# Minibinder substitutions against an Acidilobus endonuclease

Target, an endonuclease from Acidilobus: MGVSRFHARLQYIVASYLKEKGYSVDVERCVDGIHHADVYADNGKETVIVEVETGYVPPIFIERAEEYLWARTIVKTIKYACLASEFYIATPSYVKMAVPSILLEPTDSYDEVLNASRLVGLYFGERWAEETLKRVHECRLTGLMLVNISRRGVKVLKGRELEALTTFNV

Starting minibinder: QSPLVAFQRSKDAKEFFRLLAKKYSERAPEELLELLEENEDDFGDDALIDDLLKEFRRLFEKYGVDDNYFYAFAAFFMQVVEDAQ

Backbone model:
């Protein structure tokens, strides 16, 4: 799927924010020979990947949209988090994101890993369910970037700020 | 073509309206369309987007519509508005 103009606008706002923070920034950068990161930033010491989440959910999944987006966040984190120093999801400030706690802190619970794998498999197929089992322990979501479209601003949430957003427990 | 017409032609928007009517009320998609029509001239105004989204959210709350419907609508709406500019 080519990106919509709205998706591209969110990428631009994030890119501008990171440029103001002193990063050199690429959009739609191929990072592993296969996947293209929405925004890739490098300041010589740290690298950052940001993936844009517009909040789109296929209507077939609308009744389970929080679960769908929860699983999609895991897939995106597995794809990109280990390819940069920091990994963020950027979303419009009006979108309610459920943040998987398994991506914030290591877990000793095999049941939590199995549940994450099952949900990823439900929406994104067996390949990604298997990748989740194998890799979720090593993949971390650094935070969220909340994008205000009207003001063209970015608010970064990480650490304890994210814990308030993990109330969705499937 | 106008943003409203583009939105109404969208496959996802049609399915969204159908689900909204089926689960909650035939009045909900009717009022949503009225709100879209009343505000069509403002769709391209970034300064008014937050206020407009608040009006859409209030409408969904009026009918007791689950927040997931609002978030899906907002995504469809913003995509159409940006593509029409």
């Amino acid at each position: 799927m080519g990106v919509s103009r709205f998706h591209a606008r969110l990428q631009y706002i994030v890119a501008s924010y990171l440029k103001e923070k002193g990063y050199s920034v690429d959009v739609e950068r191929c990072v592993d020979g296969i996947h293209h990161a929405d925004v890739y930033a490098d300041n010589g010491k740290e690298t950052v990947i940001v993936e844009v989440e517009t909040g789109y959910v296929p209507p077939i999944f609308i009744e389970r949209a929080e679960e769908y987006l929860w699983a999609r966040t895991i897939v995106k984190t597995i794809k990109y988090a280990c390819l940069a120093s920091e990994f963020y999801i950027a979303t419009p400030s009006y979108v309610k994101m459920a943040v998987p706690s398994i991506l914030l802190e290591p877990t000793d619970s095999y049941d939590e890993v199995l549940n994450a794998s099952r949900l990823v498999g439900l929406y994104f197929g067996e390949r990604w369910a298997e990748e989740t089992l194998k890799r979720v322990h090593e993949c971390r979501l650094t935070g969220l970037m909340l994008v205000n479209i009207s003001r063209r601003g970015v608010k970064v949430l990480k650490g304890r700020e994210l814990e308030a957003l993990t109330t969705f427990n499937v | 073509q106008s943003p409203l017409v583009a939105f109404q032609r969208s496959k996802d928007a049609k399915e969204f309206f159908r689900l909204l009517a089926k689960k909650y009320s035939e009045r909900a998609p009717e009022e949503l369309l009225e709100l879209l029509e009343e505000n069509e001239d403002d769709f391209g105004d970034d300064a008014l987007i937050d206020d407009l989204l608040k009006e859409f959210r209030r409408l969904f709350e009026k009918y007791g519509v689950d927040d997931n419907y609002f978030y899906a609508f907002a995504a469809f709406f913003m995509q159409v508005v940006e593509d029409a500019q």

All structures here were predicted, and every effect on binding was inferred from those models rather than measured.

## Helices 4 and 5 against the target's R9, S150 and Y94

The first design combined D46E in binder helix 4 with F76I in helix 5, and predicted binding improved. Like the aspartate before it, E46 formed a salt bridge with target R9 and a backbone hydrogen bond to target S150, but it also packed against R9 and paired with target R152. I76 rested on target Y56, as the phenylalanine had. Neither substitution was tested alone, so the gain belonged to the pair, and this design became the incumbent.

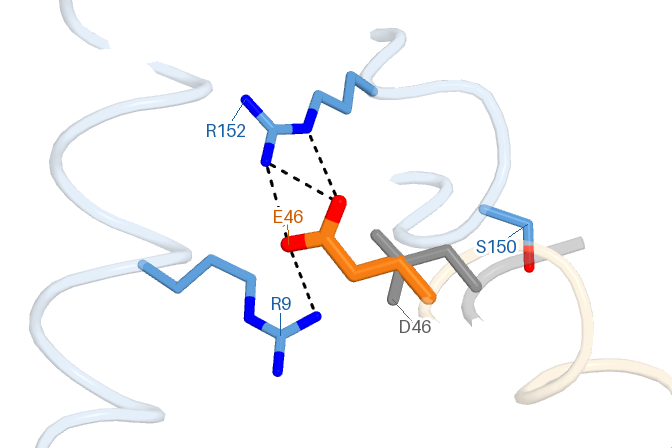
D46E beside target R9, S150 and R152, with the old side chain gray, the new one orange and target residues blue. The close-ups each come from a single predicted structure, whose polar contacts are dashed; the description keeps to bonds found in a majority of the models.

A74P, in helix 5, reduced predicted binding. The alanine had packed against target Y94, whereas the proline held no lasting contact. Binder N68 gained backbone hydrogen bonds to the target, but E46 lost its salt bridge to target R152 and binder L19 left target P59. Proline lacks the amide hydrogen that a helix needs, so a local distortion may have spread across the interface.

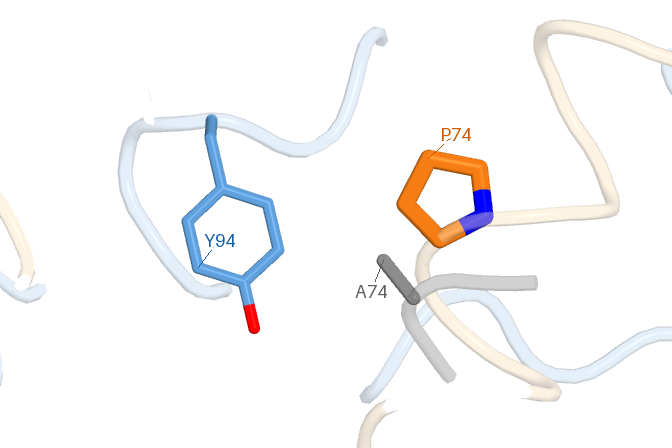
A74P shown with target Y94.

With Y71W, also in helix 5, predicted binding was essentially unchanged. The tryptophan kept the tyrosine's contacts with target V95 and K96 and extended to A65 and E66. Meanwhile, binder N68 lost its packing on target A65, and binder D66 came near the like-charged target E63, possibly offsetting the added surface.

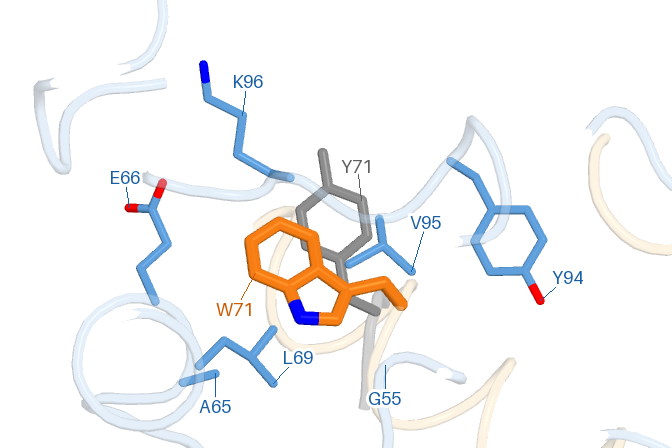
Y71W among target G55, A65, E66, L69, Y94, V95 and K96.

E46Q made no appreciable difference to predicted binding. Glutamine gave up the salt bridges to target R9 and R152 while preserving the packing on R9 and the backbone hydrogen bond to target S150. A polar side chain of this length appeared to suffice without the charge. The incumbent retained E46.

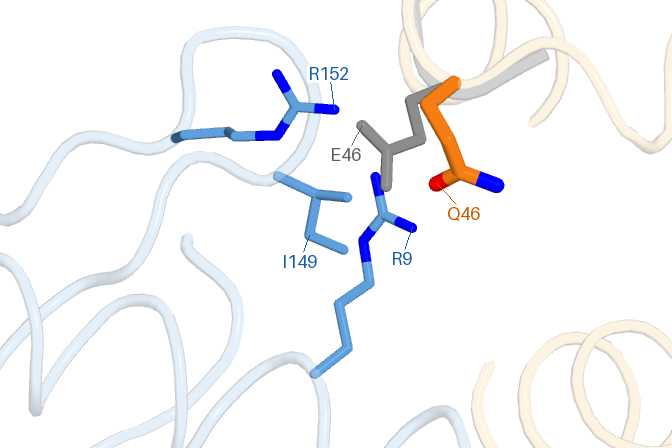
E46Q near target R9, I149 and R152.

## Around the target's I62 and E63, and along the binder helices

K23Y, in helix 2, sharply reduced predicted binding, and the complex could no longer be modelled with confidence. The lysine had lain against target E63 and formed a salt bridge with it. A rigid, neutral ring could not supply that pairing and may have fitted poorly, although no reliable structure was available to confirm either explanation.

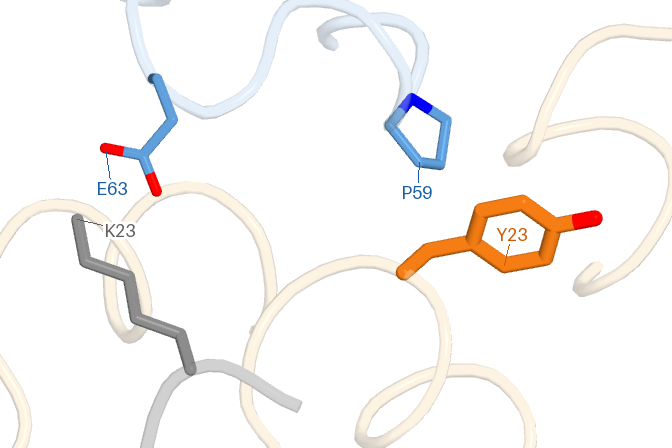
K23Y laid onto the earlier design's pose, with target P59 and E63.

Predicted binding stayed about level when Y69F and Y71W were made together in helix 5. F69 still packed on target I62 and E63 but, lacking a hydroxyl, lost the hydrogen bond to E63. W71 spread beyond target V95 and K96 to G55, V57, A65, L69 and Y94. Since Y71W alone had also been neutral, the hydroxyl of binder Y69 seemed dispensable, at least in this setting.

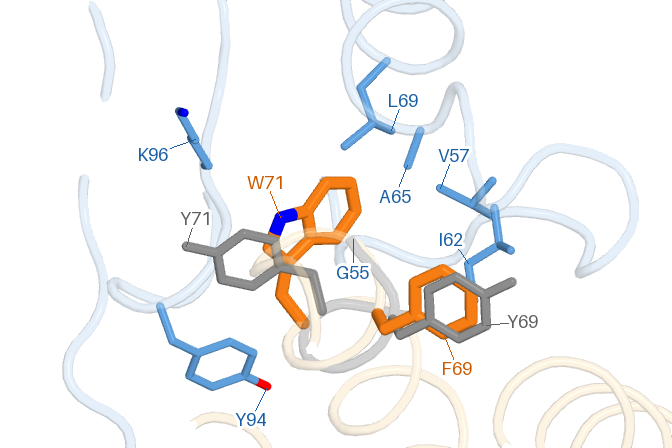
Y71W and Y69F with target G55, V57, I62, A65, L69, Y94 and K96.

A47P, in helix 4, left predicted binding about where it was. Both alanine and proline only grazed target S150. Binder E46 lost its backbone hydrogen bond to that serine, while binder Y71 gained packing on target Y94. Proline may have been tolerated because this position lay near the start of the helix, where its missing amide hydrogen matters less.

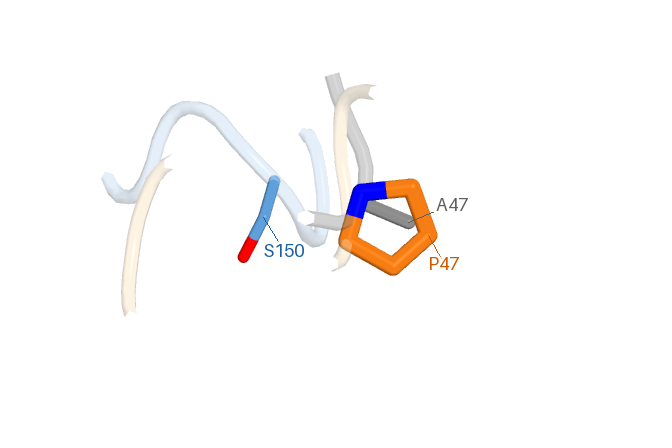
A47P next to target S150.

The next design paired E46Q with Q79Y in helix 5, and predicted binding was again unchanged. Q46 hydrogen-bonded to target R9 in place of the salt bridges and lost the backbone bond to target S150. Where Q79 had touched only target S4, the tyrosine also covered F6, T54 and Y56 and hydrogen-bonded to T54. Binder A75, however, came away from target G55. The broader aromatic contact brought no net benefit.

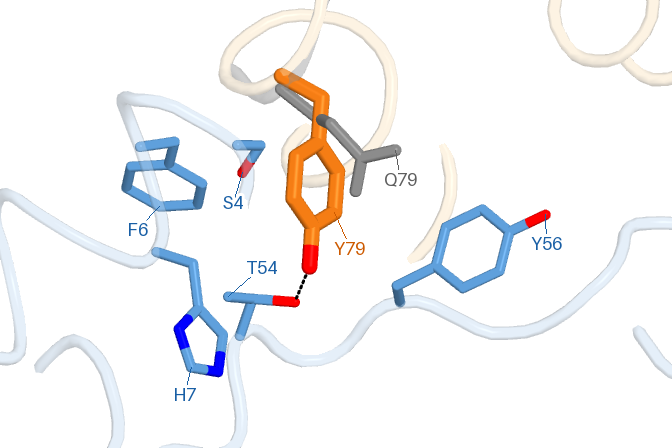
Q79Y among target S4, F6, H7, T54 and Y56.

N68S and D83E, near opposite ends of helix 5, together reduced predicted binding. S68 stayed on target A65. E83 kept the hydrogen bond to the backbone of target R5, but its packing moved from S4 to R5. Despite some new contacts elsewhere, binder K23 and Y69 lost their polar links to target E63, and binder A72 left target I62. Loosening of that patch may explain the decline, but the responsible substitution was not isolated.

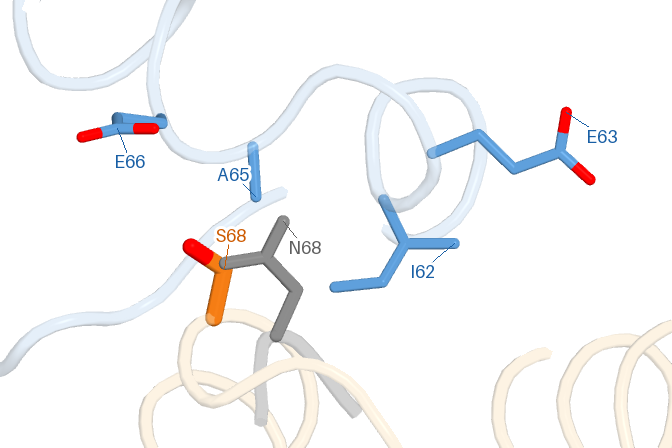
N68S with target I62, E63, A65 and E66.

## The target's Y94 loop and the surfaces around Y56 and F6

Y71I improved predicted binding and joined D46E and F76I in a new incumbent. The isoleucine touched less of the target than the tyrosine had, keeping V95 and releasing K96. The new contacts appeared on helix 4, where binder D50 packed against target S150 and hydrogen-bonded to the backbone of I149 and S150. A compact, branched side chain may have let the binder settle more closely, an opportunity that neither tyrosine nor tryptophan offered to the same degree.

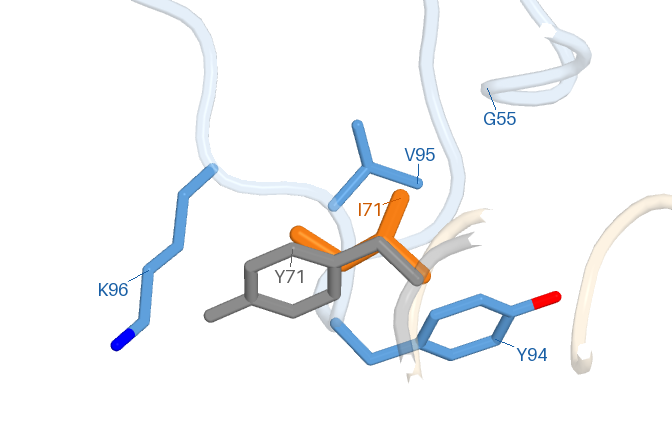
Y71I with target G55, Y94, V95 and K96.

Predicted binding fell steeply with D12E in helix 2 and M78E in helix 5. The longer E12 still touched target Y56 but lost the aspartate's hydrogen bond to it and its packing on target P59. E78 remained against target F6, placing a carboxylate where methionine had offered a nonpolar partner for the ring. Binder I49 and D50 also lost contacts with target I149. Either substitution could have been costly.

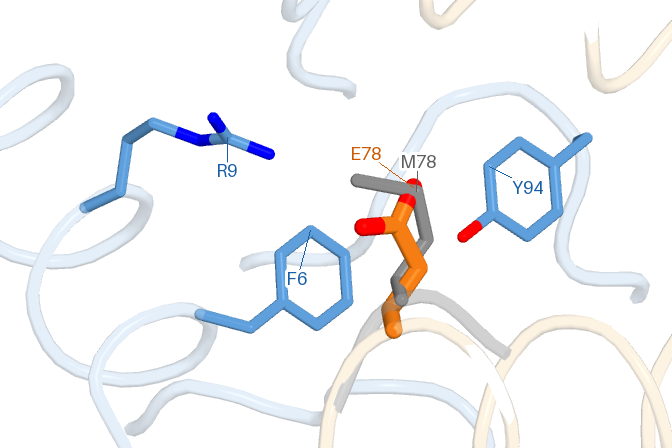
M78E near target F6, R9 and Y94.

L53F in helix 4, combined with A72D in helix 5, greatly reduced predicted binding and left no dependable model of the complex. L53 had packed on target Y94, and A72 on target I62. The phenylalanine may have crowded the first site, or the aspartate may have forced a charge against the hydrophobic second one. The two effects could not be separated.

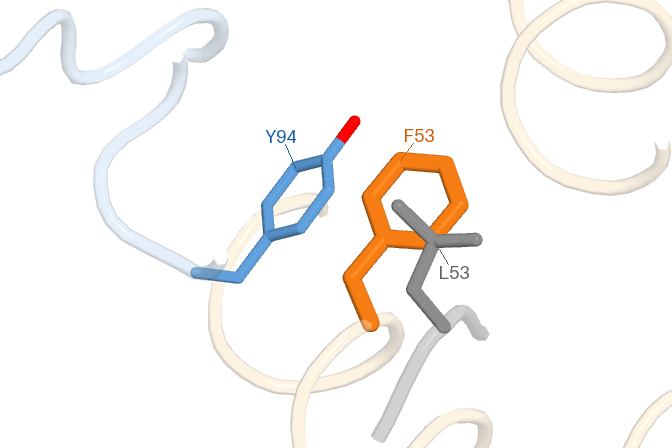
L53F shown with target Y94.

## The target's N-terminal helix and the S150 edge

On its own, D83Y caused a large drop in predicted binding. The aspartate, at the end of helix 5, had packed on target S4 and hydrogen-bonded to the backbone of R5. The tyrosine merely brushed R5, and binder Q85 lost its backbone hydrogen bond to that residue too. A short carboxylate probably suited this spot, where the target's helix begins and exposes backbone amides. The earlier decline with glutamate was compatible with that reading, though N68S had accompanied it.

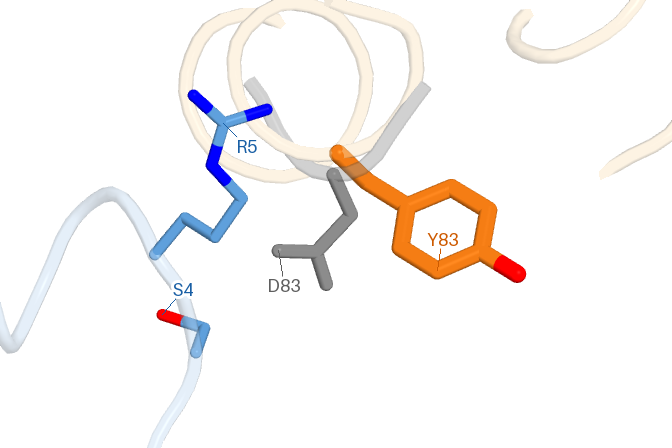
D83Y beside target S4 and R5.

F16Y in helix 2 and M78P in helix 5 together lowered predicted binding markedly. Y16 still packed on target I62, and P78 on target F6. Farther along the binder, however, D83 and Q85 lost their hydrogen bonds to target R5, and D83 left target S4. Proline may have displaced the end of the helix, although a penalty from the new hydroxyl at binder position 16 could not be excluded.

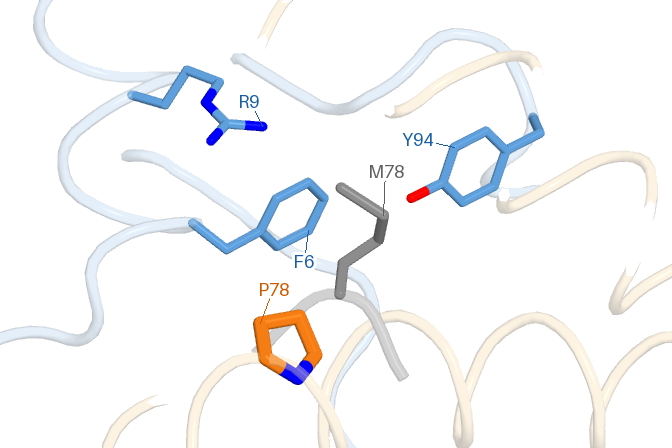
M78P near target F6, R9 and Y94.

Predicted binding improved with L48A in helix 4 and E82Y in helix 5, and both entered the incumbent. Binder position 48 made only glancing contact with target S150 before and after. Y82 kept the glutamate's packing on target R5 and F6 and exchanged its salt bridge with R9 for packing, while binder E46 gained contact with target I149. An aromatic ring can sit well among arginines and a phenylalanine, but L48A may also have contributed.

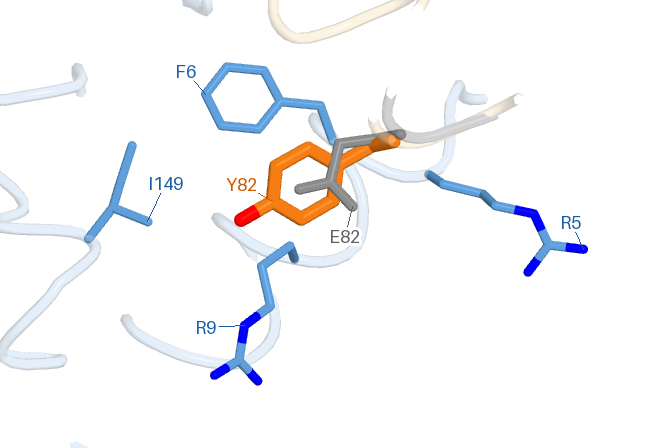
E82Y among target R5, F6, R9 and I149.

E46I with A48D, both in helix 4, severely reduced predicted binding, and no trustworthy binding mode emerged. E46 had formed salt bridges with target R9 and R152, packed on I149 and made a backbone hydrogen bond to S150, which A48 had scarcely touched. Because glutamine had been tolerated at position 46, charge loss alone was an unlikely explanation. Isoleucine's branched, nonpolar shape or the added acid at position 48 may have been responsible.

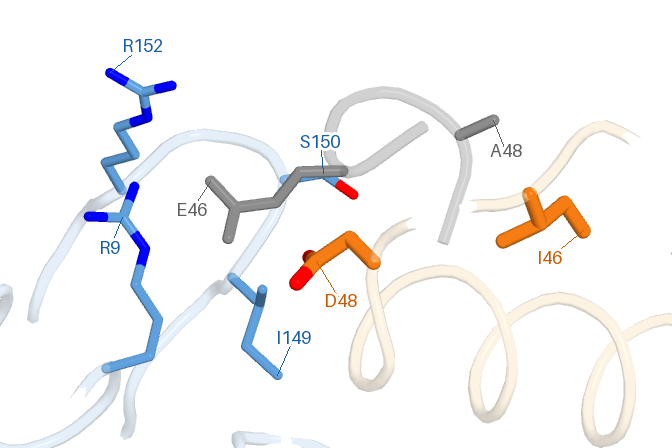
E46I and A48D laid onto the earlier design's pose, with target R9, I149, S150 and R152.

## What the target wants from a binder

The best design carried D46E, L48A, Y71I, F76I and E82Y. Its interface was modelled with confidence, and its predicted binding was far better than that of the starting design.

Final sequence: QSPLVAFQRSKDAKEFFRLLAKKYSERAPEELLELLEENEDDFGDEAAIDDLLKEFRRLFEKYGVDDNYFIAFAAIFMQVVYDAQ

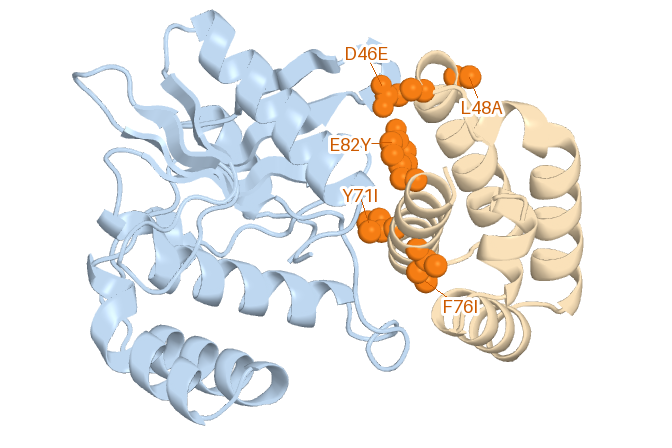
The final complex, with the target pale blue, the binder pale orange and side chains that differ from the start as orange spheres.

The predictions favored a largely nonpolar face on binder helix 5: A72 against target I62, A74 against Y94, A75 and I76 against Y56, and M78 against F6. Binder F16 and L53 extended that face onto target I62 and Y94. At position 71, beside the target's Y94 to K96 loop, isoleucine outperformed both aromatic residues. Tyrosine at position 82 fitted against target R5, F6 and R9, though its benefit was seen only together with L48A.

Around that face, the models favored keeping binder K23 for target E63 and D83 for the backbone of target R5, with the clearest evidence coming from their single substitutions. Binder D12 supplied a hydrogen bond to target Y56, and D50 engaged the backbone at target I149 and S150. Position 46, facing target R9 and R152, accepted glutamate or glutamine.

The predictions argued against tyrosine at binder positions 23 and 83 and proline within helix 5. Acids at positions 48, 72 and 78 also warranted caution, although each was tested only alongside another substitution. Enlarging a side chain simply to touch more of the target, as at positions 71 and 79, did not improve predicted binding.